# Fitting a nanobody to a deaminase

The surface this nanobody covers is mostly helical, with leucines lying beside a tyrosine and several polar and charged side chains. It belongs to a deaminase from a Marinimicrobia bacterium.

Target sequence: MTEKRNRVSWSEYFMNIAREVATRSTCDRKSVGAVIVRGKTILSTGYNGSIKGVEHCDDVGHEMENDHCVRTIHAEANAIVQAAKHGIRIEESEIYVTASPCYNCFKMIANSGINKIYFGEFYRDENVIELAKLLDIGLTDLSK

Starting nanobody: EVQLVESGGGLVQAGGSLRLSCVASGITLENHALAWYRQPPGNERDWVATIYEDKSSEADSVKGRFTVSRDNAKNTLYLQMNSLEPEDTATYYCWDMDAEIWGQGTLVTVSS

A model of the two together, with the target as the first chain:
């Protein structure tokens, strides 16, 4: 009998893609990647990085506020903005993020109509978990 | 100047009740996500309760005993604490998630 092929689950498949997206990050403190999906179709991607035309954190150092680098745009925000730039509807979709979203990114995710969030590791902002429950937005820890 | 000021803490016997208040100035709390945290002596800060619009939830350890609420007309967040136990002894902080500011804290001591 032939050995059964091991196929990754859909959630692991999309999280692995988000991790590859993260490799383009311009922030050396934390590389984050995000992938927006509907059904089995990738709608948008984003990684954290400096604003276009501004020096990277690697070149000039980080600007920190409340333990967050404020010089860069987060992966989730960039994925949402890319969808908007290209006229791609992201309502009723899922987002895969390599690190759990901060509150600002969570607000953008919630208001964009994305209704499921998958994350690969917990990374600060524990209060987002409780707010997701309150708003009935799926929040799944894929590190478990 | 933007600030949150907690009050209502103090010494209370086990089984007692207290109501904490968190009054905001320089910002409006309406439509903000707000939370209560507590820091027991020598320990890390723990989540207690969150309120957003007309929805709220409490940590399992205080569920059924503590109720978070707010009064938008008074720009105030409340925490009603009933059936207090010695393990509830902590400094209680309010947190405005939108403004990303903490209050100064109010100490609650529950004696047996």
């Amino acid at each position: 009998m032939t050995e059964k092929r091991n196929r990754v689950s859909w959630s692991e498949y999309f999280m692995n893609i988000a991790r590859e997206v993260a490799t383009r990050s311009t922030c050396d403190r934390k590389s984050v990647g995000a992938v927006i999906v509907r059904g089995k179709t990738i709608l948008s991607t984003g990684y954290n990085g400096s604003i276009k035309g501004v020096e990277h954190c690697d070149d000039v150092g980080h600007e920190m506020e409340n333990d967050h680098c404020v010089r860069t745009i987060h992966a989730e925000a960039n994925a949402i903005v890319q969808a908007a730039k290209h006229g791609i509807r992201i309502e009723e979709s899922e987002i895969y993020v390599t690190a759990s979203p901060c509150y600002n990114c969570f607000k953008m995710i919630a208001n964009s109509g994305i209704n499921k969030i998958y994350f690969g590791e917990f990374y600060r902002d524990e209060n987002v978990i409780e707010l997701a429950k309150l708003l009935d937005i799926g929040l799944t820890d894929l590190s478990k | 100047e933007v600030q949150l000021v907690e009050s209502g803490g103090g010494l209370v016997q086990a089984g007692g009740s207290l109501r904490l208040s968190c009054v905001a100035s320089g910002i409006t709390l309406e439509n903000h996500a707000l939370a209560w945290y507590r820091q027991p002596p020598g320990n890390e800060r723990d989540w207690v309760a969150t309120i957003y619009e007309d929805k709220s939830s409490e940590a399992d350890s205080v569920k059924g005993r503590f109720t978070v609420s707010r009064d938008n007309a008074k720009n105030t967040l409340y925490l009603q604490m009933n059936s207090l136990e010695p393990e509830d002894t902590a400094t209680y902080y309010c947190w405005d998630m939108d403004a990303e500011i903490w209050g100064q804290g109010t100490l609650v001591t529950v004696s047996s």

Every structure and outcome here is computed, and nothing is measured in a laboratory. Numbering is sequential along each chain, without an antibody scheme. All mutations are in the binder, and each design is made from and compared with the reference, the best design so far.

## T50N

Problem: Is T50N an upgrade?

Solution: No, it is a large predicted downgrade. T50, in CDR2, only grazes target E130 and L134. With the more polar asparagine, no reliable binding arrangement emerges.

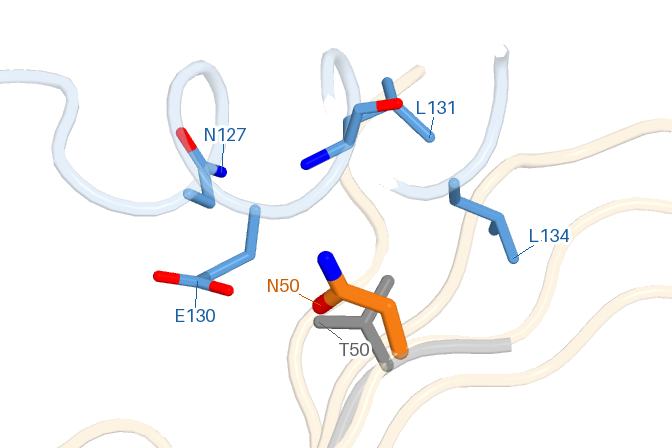
T50N, with the old side chain gray, the new one orange, and target N127, E130, L131 and L134 blue. Only one of the repeated predictions is pictured each time, with dashes for its possible hydrogen bonds; a bond that most other predictions lack is treated as absent in the text.

## T50I

Problem: Does T50I leave binding intact?

Solution: Yes, and predicted binding improves. Isoleucine packs against target L131 and L134, where threonine made little contact. A hydrophobic side chain probably suits these leucines better than a hydroxyl does. T50I joins the reference.

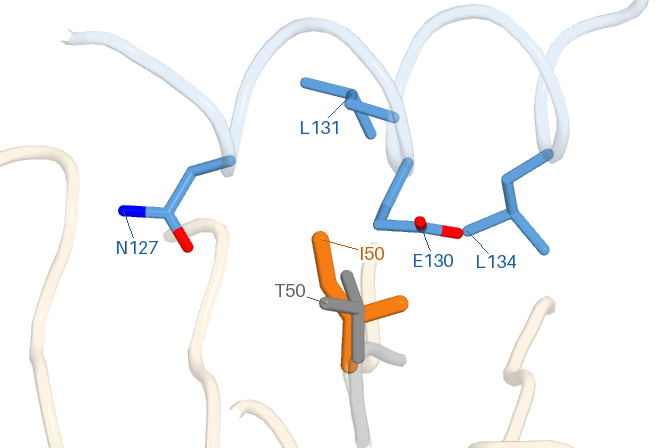
T50I beside target N127, E130, L131 and L134.

## S57V

Problem: Is binding up, down or flat after S57V?

Solution: Down, by prediction. Valine turns this CDR2 serine's light touch on target L134 into packing, but binder I50 loses target L131, which may outweigh the gain.

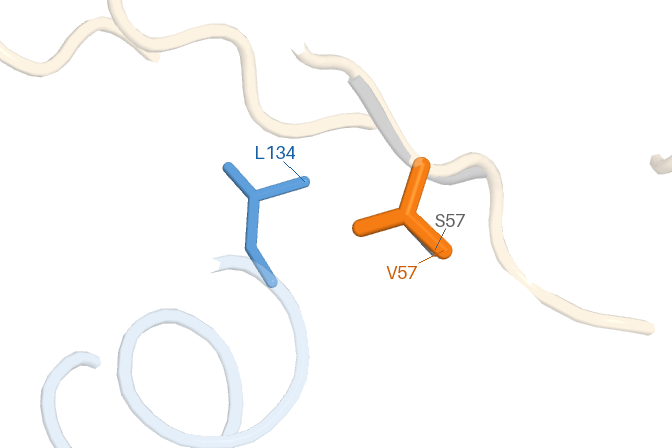
S57V beside target L134.

## S57N

Problem: Would the S57N design bind less well than the reference?

Solution: No, it is expected to bind about as well. Asparagine, like serine, merely brushes target L134. The reference keeps S57.

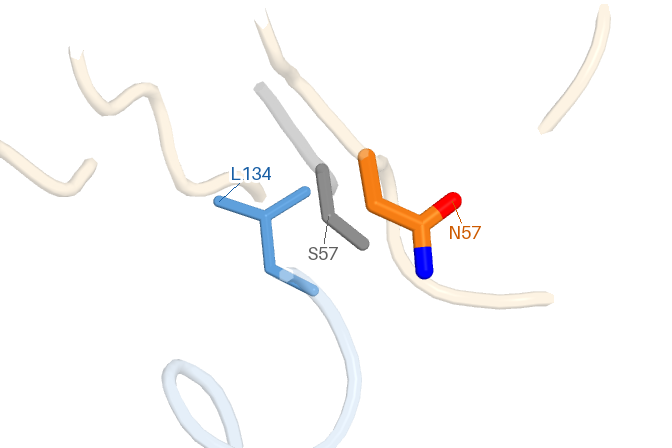
S57N beside target L134.

## S56T+D98N+E100L

Problem: Does binding go down after S56T+D98N+E100L?

Solution: Yes, predicted binding falls steeply, with no convincing complex. In the reference, S56 grazes target L134 and binder E100 has no steady partner. D98, in CDR3, packs against and hydrogen-bonds to target Y103, and forms a salt bridge with target K107. Losing that charge is a plausible cause, though it is not isolated.

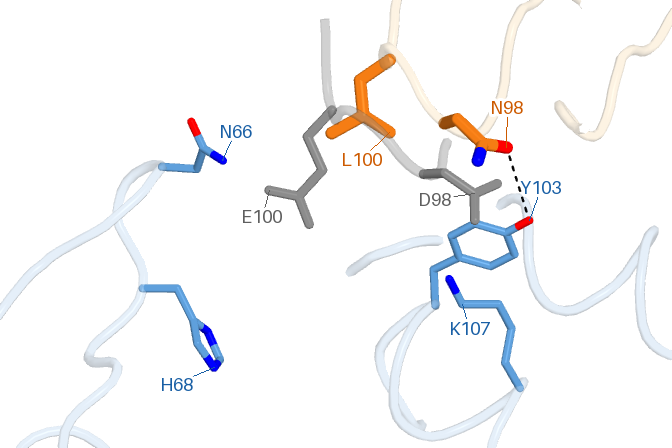
D98N+E100L with target N66, H68, Y103 and K107.

## I50P

Problem: Is this binder improved by I50P?

Solution: It appears not; modelled binding worsens greatly. I50 rests against target L131 and L134, whereas the proline design cannot be placed with confidence. Proline lacks a backbone NH and may distort the strand.

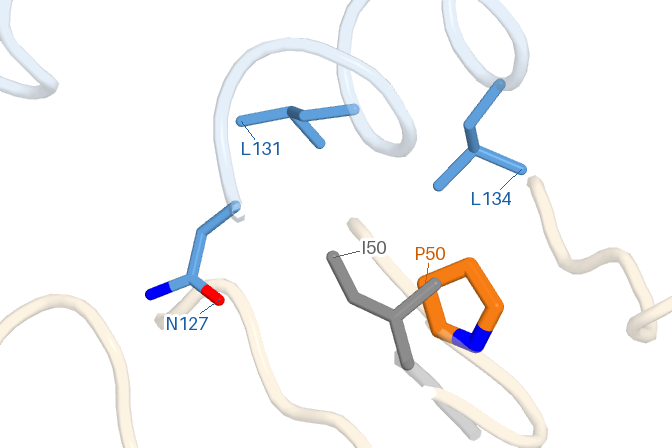
I50P near target N127, L131 and L134.

## K55Y+W95T+D98E

Problem: Is K55Y+W95T+D98E an upgrade?

Solution: No, it is a severe predicted downgrade. Beforehand, K55 lies against target L134, W95 skims target N127, and D98 holds target Y103 and K107. Afterwards there is no dependable structure, and the mutations' effects cannot be separated.

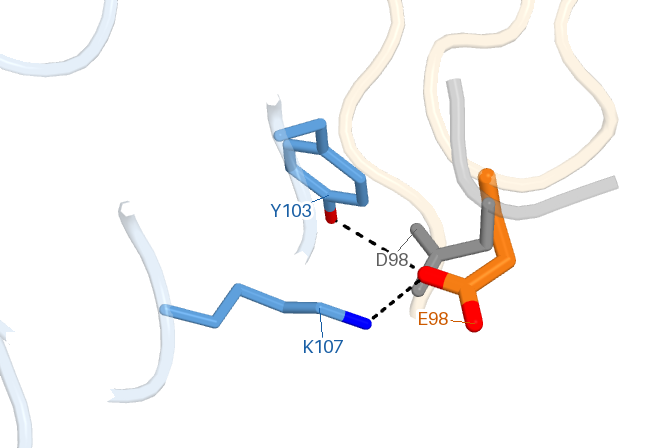
D98E beside target Y103 and K107.

## A33Y

Problem: Does A33Y leave binding intact?

Solution: No, it badly impairs predicted binding. This CDR1 alanine sits against target Y103, and with tyrosine the binder's placement becomes uncertain. There is probably no room for a ring.

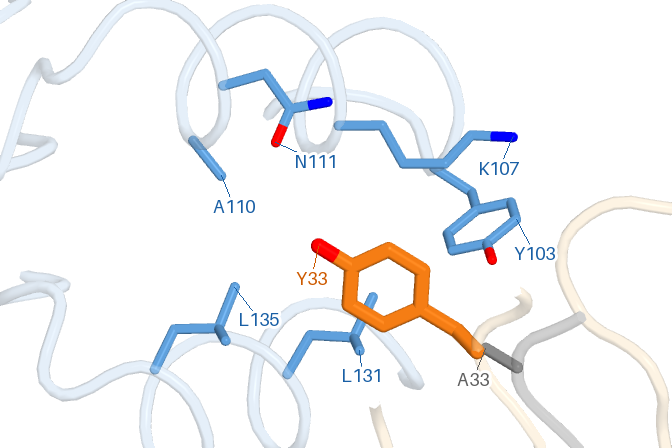
A33Y among target residues including Y103, K107 and L131.

## Y52L+E53F+E100K

Problem: Is binding up, down or flat after Y52L+E53F+E100K?

Solution: Up, by prediction. In CDR2, position 52 trades target L131 for K107 and keeps L135. E53 had no steady partner, but F53 packs against target K107 and N111, plausibly using the lysine's hydrocarbon stem. Position 100, previously unengaged, now grazes target N127.

The binder also shifts. Its N31 gains a backbone hydrogen bond to target K107, I50 reaches target L135, framework W47 moves from target E130 to L134, and Y37 releases target N127. No single mutation can take the credit, and all three enter the reference.

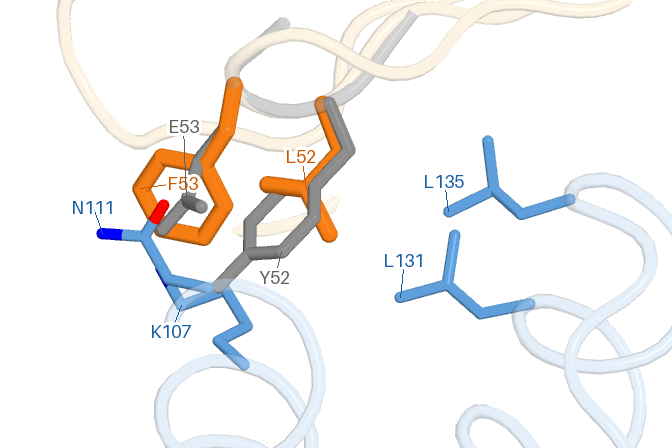
Y52L+E53F with target K107, N111, L131 and L135, the old binder laid onto the new pose.

## I50W

Problem: Would the I50W design bind less well than the reference?

Solution: Yes, it is predicted to bind far less well. Tryptophan keeps target L131 and L134 but loses L135. Binder A33 and M97 lose target L131, and K55 loses target A110, although M97 gains target N127. The bulky ring may wedge the surfaces apart.

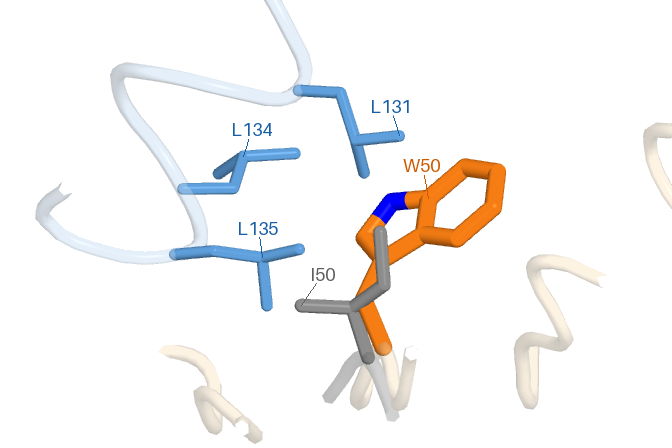
I50W beside target L131, L134 and L135.

## S57A

Problem: Does binding go down after S57A?

Solution: Yes, computed binding drops sharply. S57 now hydrogen-bonds to the backbone of target L134, a residue alanine only brushes. The binder shifts, regaining older contacts such as W47 with target E130 and losing N31's bond to target K107. The hydroxyl seems to anchor the newer orientation.

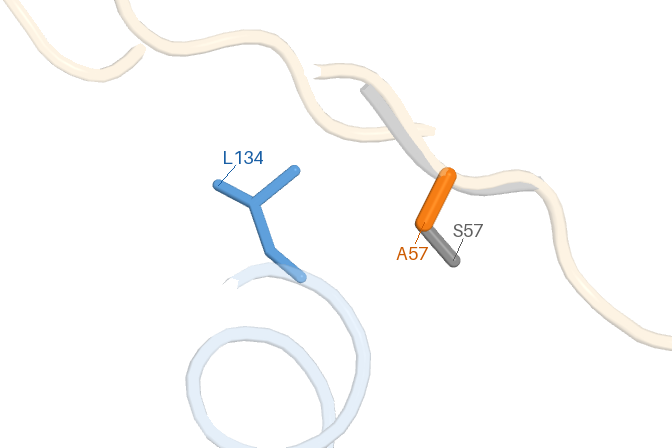
S57A beside target L134, the old binder laid onto the new pose.

## N31S+D98E+K100R

Problem: Is this binder improved by N31S+D98E+K100R?

Solution: It appears not; predicted binding is much worse. S31 loses the backbone bond to target K107. E98 keeps the salt bridge and packing but loses the hydrogen bond to target Y103. Position 100 goes from grazing target N127 to a salt bridge with target D125. The binder shifts, separating I50 from target L135 and L52 from target K107. The extra ion pair apparently cannot compensate.

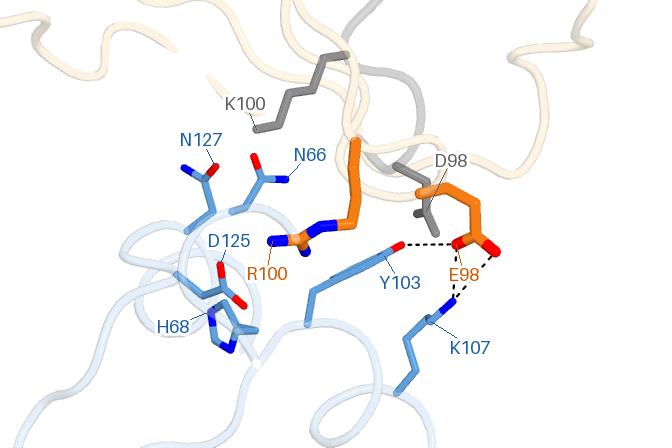
D98E+K100R with target residues including Y103, K107, D125 and N127.

## S57N

Problem: Is S57N an upgrade on the present reference?

Solution: Yes, it is a predicted upgrade. Asparagine keeps the hydrogen bond to target L134's backbone and adds packing against target L135. Meanwhile, binder I50 loses target L131 and M97 gains target N127. This mutation was neutral earlier, so its value probably depends on the shifted orientation. S57N is carried forward.

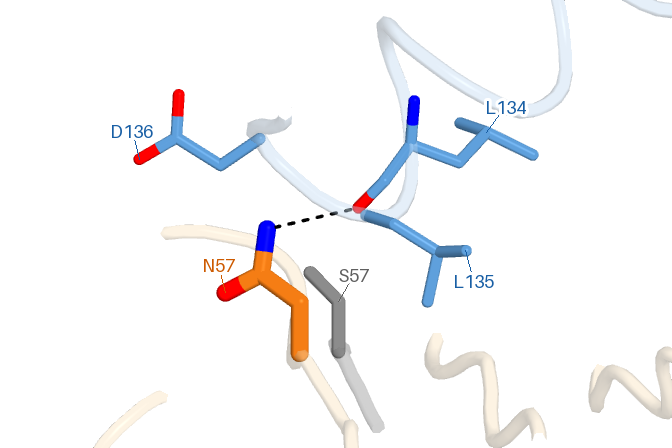
S57N beside target L134, L135 and D136.

## I50L+L52I+K55F

Problem: Does I50L+L52I+K55F leave binding intact?

Solution: No, modelled binding suffers heavily, and no credible complex forms. In the reference, I50 meets target L134 and L135, L52 meets target K107 and L135, and K55 meets target A110 and I137. All three replacements are hydrophobic, suggesting that shape or the lost charge matters.

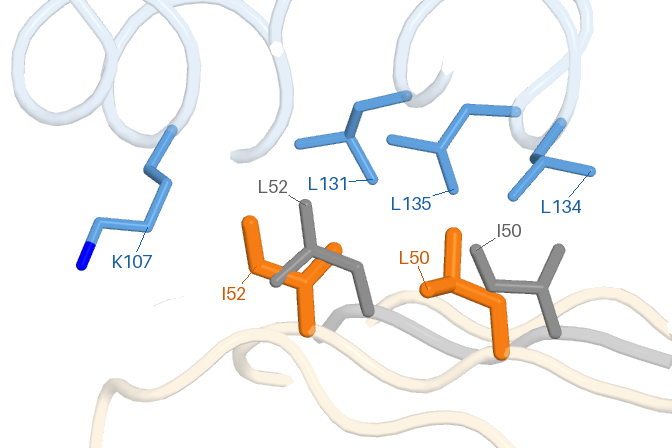
I50L+L52I with target K107, L131, L134 and L135.

## D98M

Problem: Is binding up, down or flat after D98M?

Solution: Down, by prediction. Methionine still lies against target Y103 but loses the hydrogen bond to it and the salt bridge to target K107. New packing by I50 on target L131 and L52 on target F106 may soften the loss.

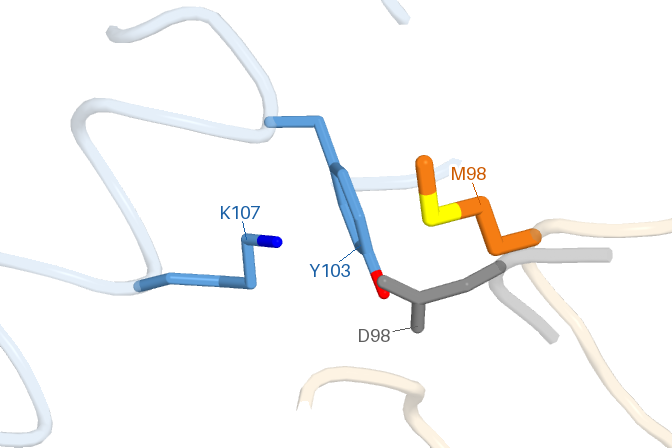
D98M beside target Y103 and K107.

## D98Y

Problem: Would the D98Y design bind less well than the reference?

Solution: Yes, it is expected to bind far less well. Tyrosine also keeps the packing against target Y103 while losing both polar links. Binder A33 gains a backbone hydrogen bond to target Y103, but M97 loses target N127. Bulk may compound the missing charge.

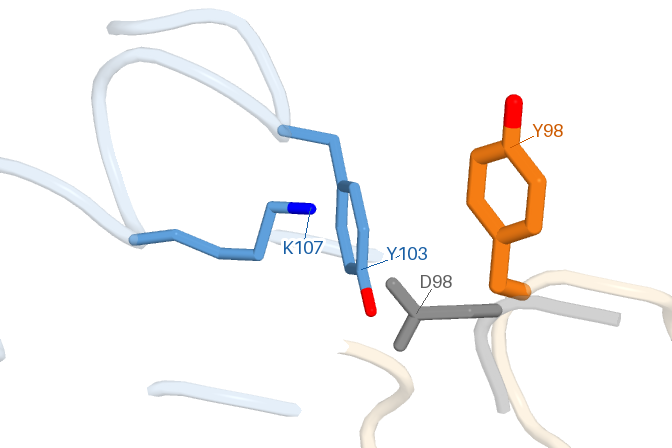
D98Y beside target Y103 and K107.

## N31S+L52V+D98S

Problem: Does binding go down after N31S+L52V+D98S?

Solution: Yes, predicted binding falls a long way. S31 keeps the backbone bond, V52 adds target L131, and S98 retains both interactions with target Y103. However, the salt bridge to target K107 disappears, as do K55's contact with target A110 and M97's with target N127. The charge is a suspect, but three mutations arrive together.

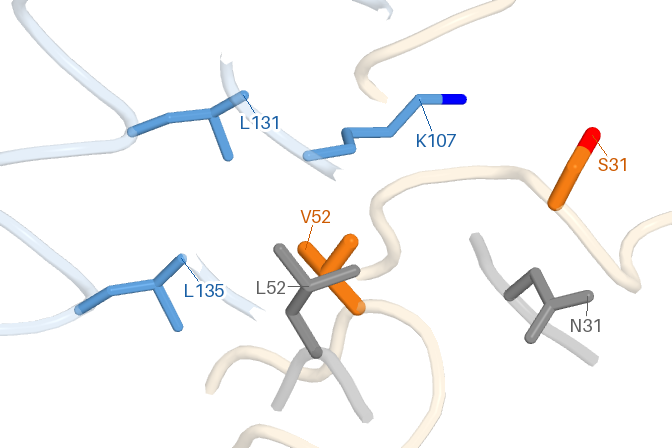
N31S+L52V with target K107, L131 and L135.

## I50A+N57D+D98N

Problem: Is this binder improved by I50A+N57D+D98N?

Solution: It appears not; computed binding is far worse, with no trustworthy placement. A50 shortens a side chain that met target L134 and L135, D57 brings negative charge to a position that bonded target L134's backbone, and N98 neutralizes the partner of target K107. Any of these could contribute.

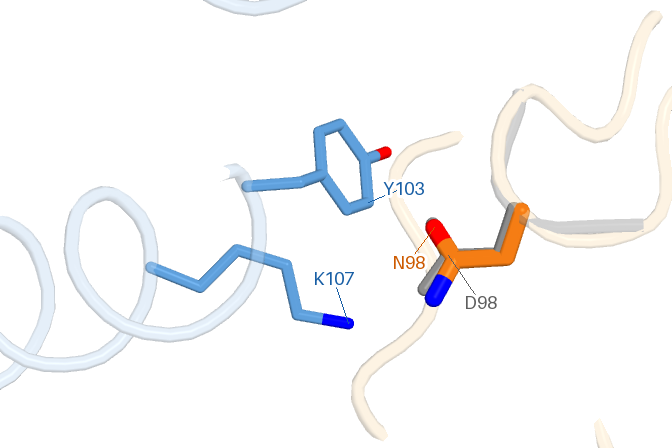
D98N beside target Y103 and K107, the variant laid onto the earlier design's pose.

## What this target wants from a binder

The best design carries T50I+Y52L+E53F+S57N+E100K. It is predicted to bind far better than the start, with a confidently modelled interface.

Final sequence: EVQLVESGGGLVQAGGSLRLSCVASGITLENHALAWYRQPPGNERDWVAIILFDKSNEADSVKGRFTVSRDNAKNTLYLQMNSLEPEDTATYYCWDMDAKIWGQGTLVTVSS

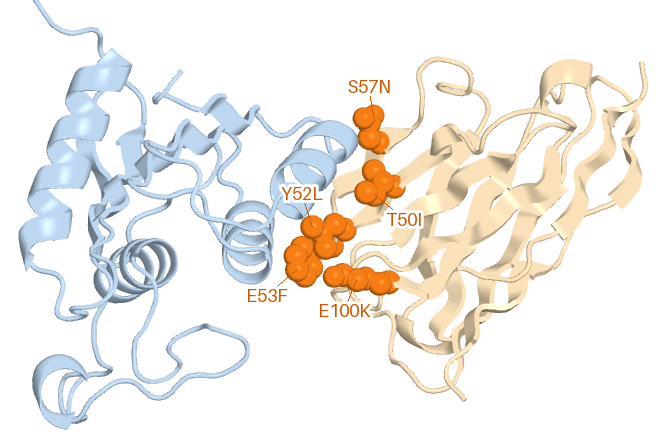
The final complex, with the target pale blue, the binder pale orange, and side chains that differ from the start as orange spheres.

The predictions favor a fitted hydrophobic surface over target L131, L134 and L135, built from a small A33, W47, a medium-sized I50 and M97. Binder N57 adds packing and a hydrogen bond to the target backbone, while K55 covers target A110 and I137.

Around target K107, they favor packing from L52 and F53, introduced only as a group with K100, and a backbone hydrogen bond from N31. At binder position 98 they favor aspartate, a short acid that engages both target Y103 and K107.

They disfavor tyrosine at binder position 33, asparagine, proline or tryptophan at 50, side chains unable to hydrogen-bond at 57, and uncharged replacements at 98.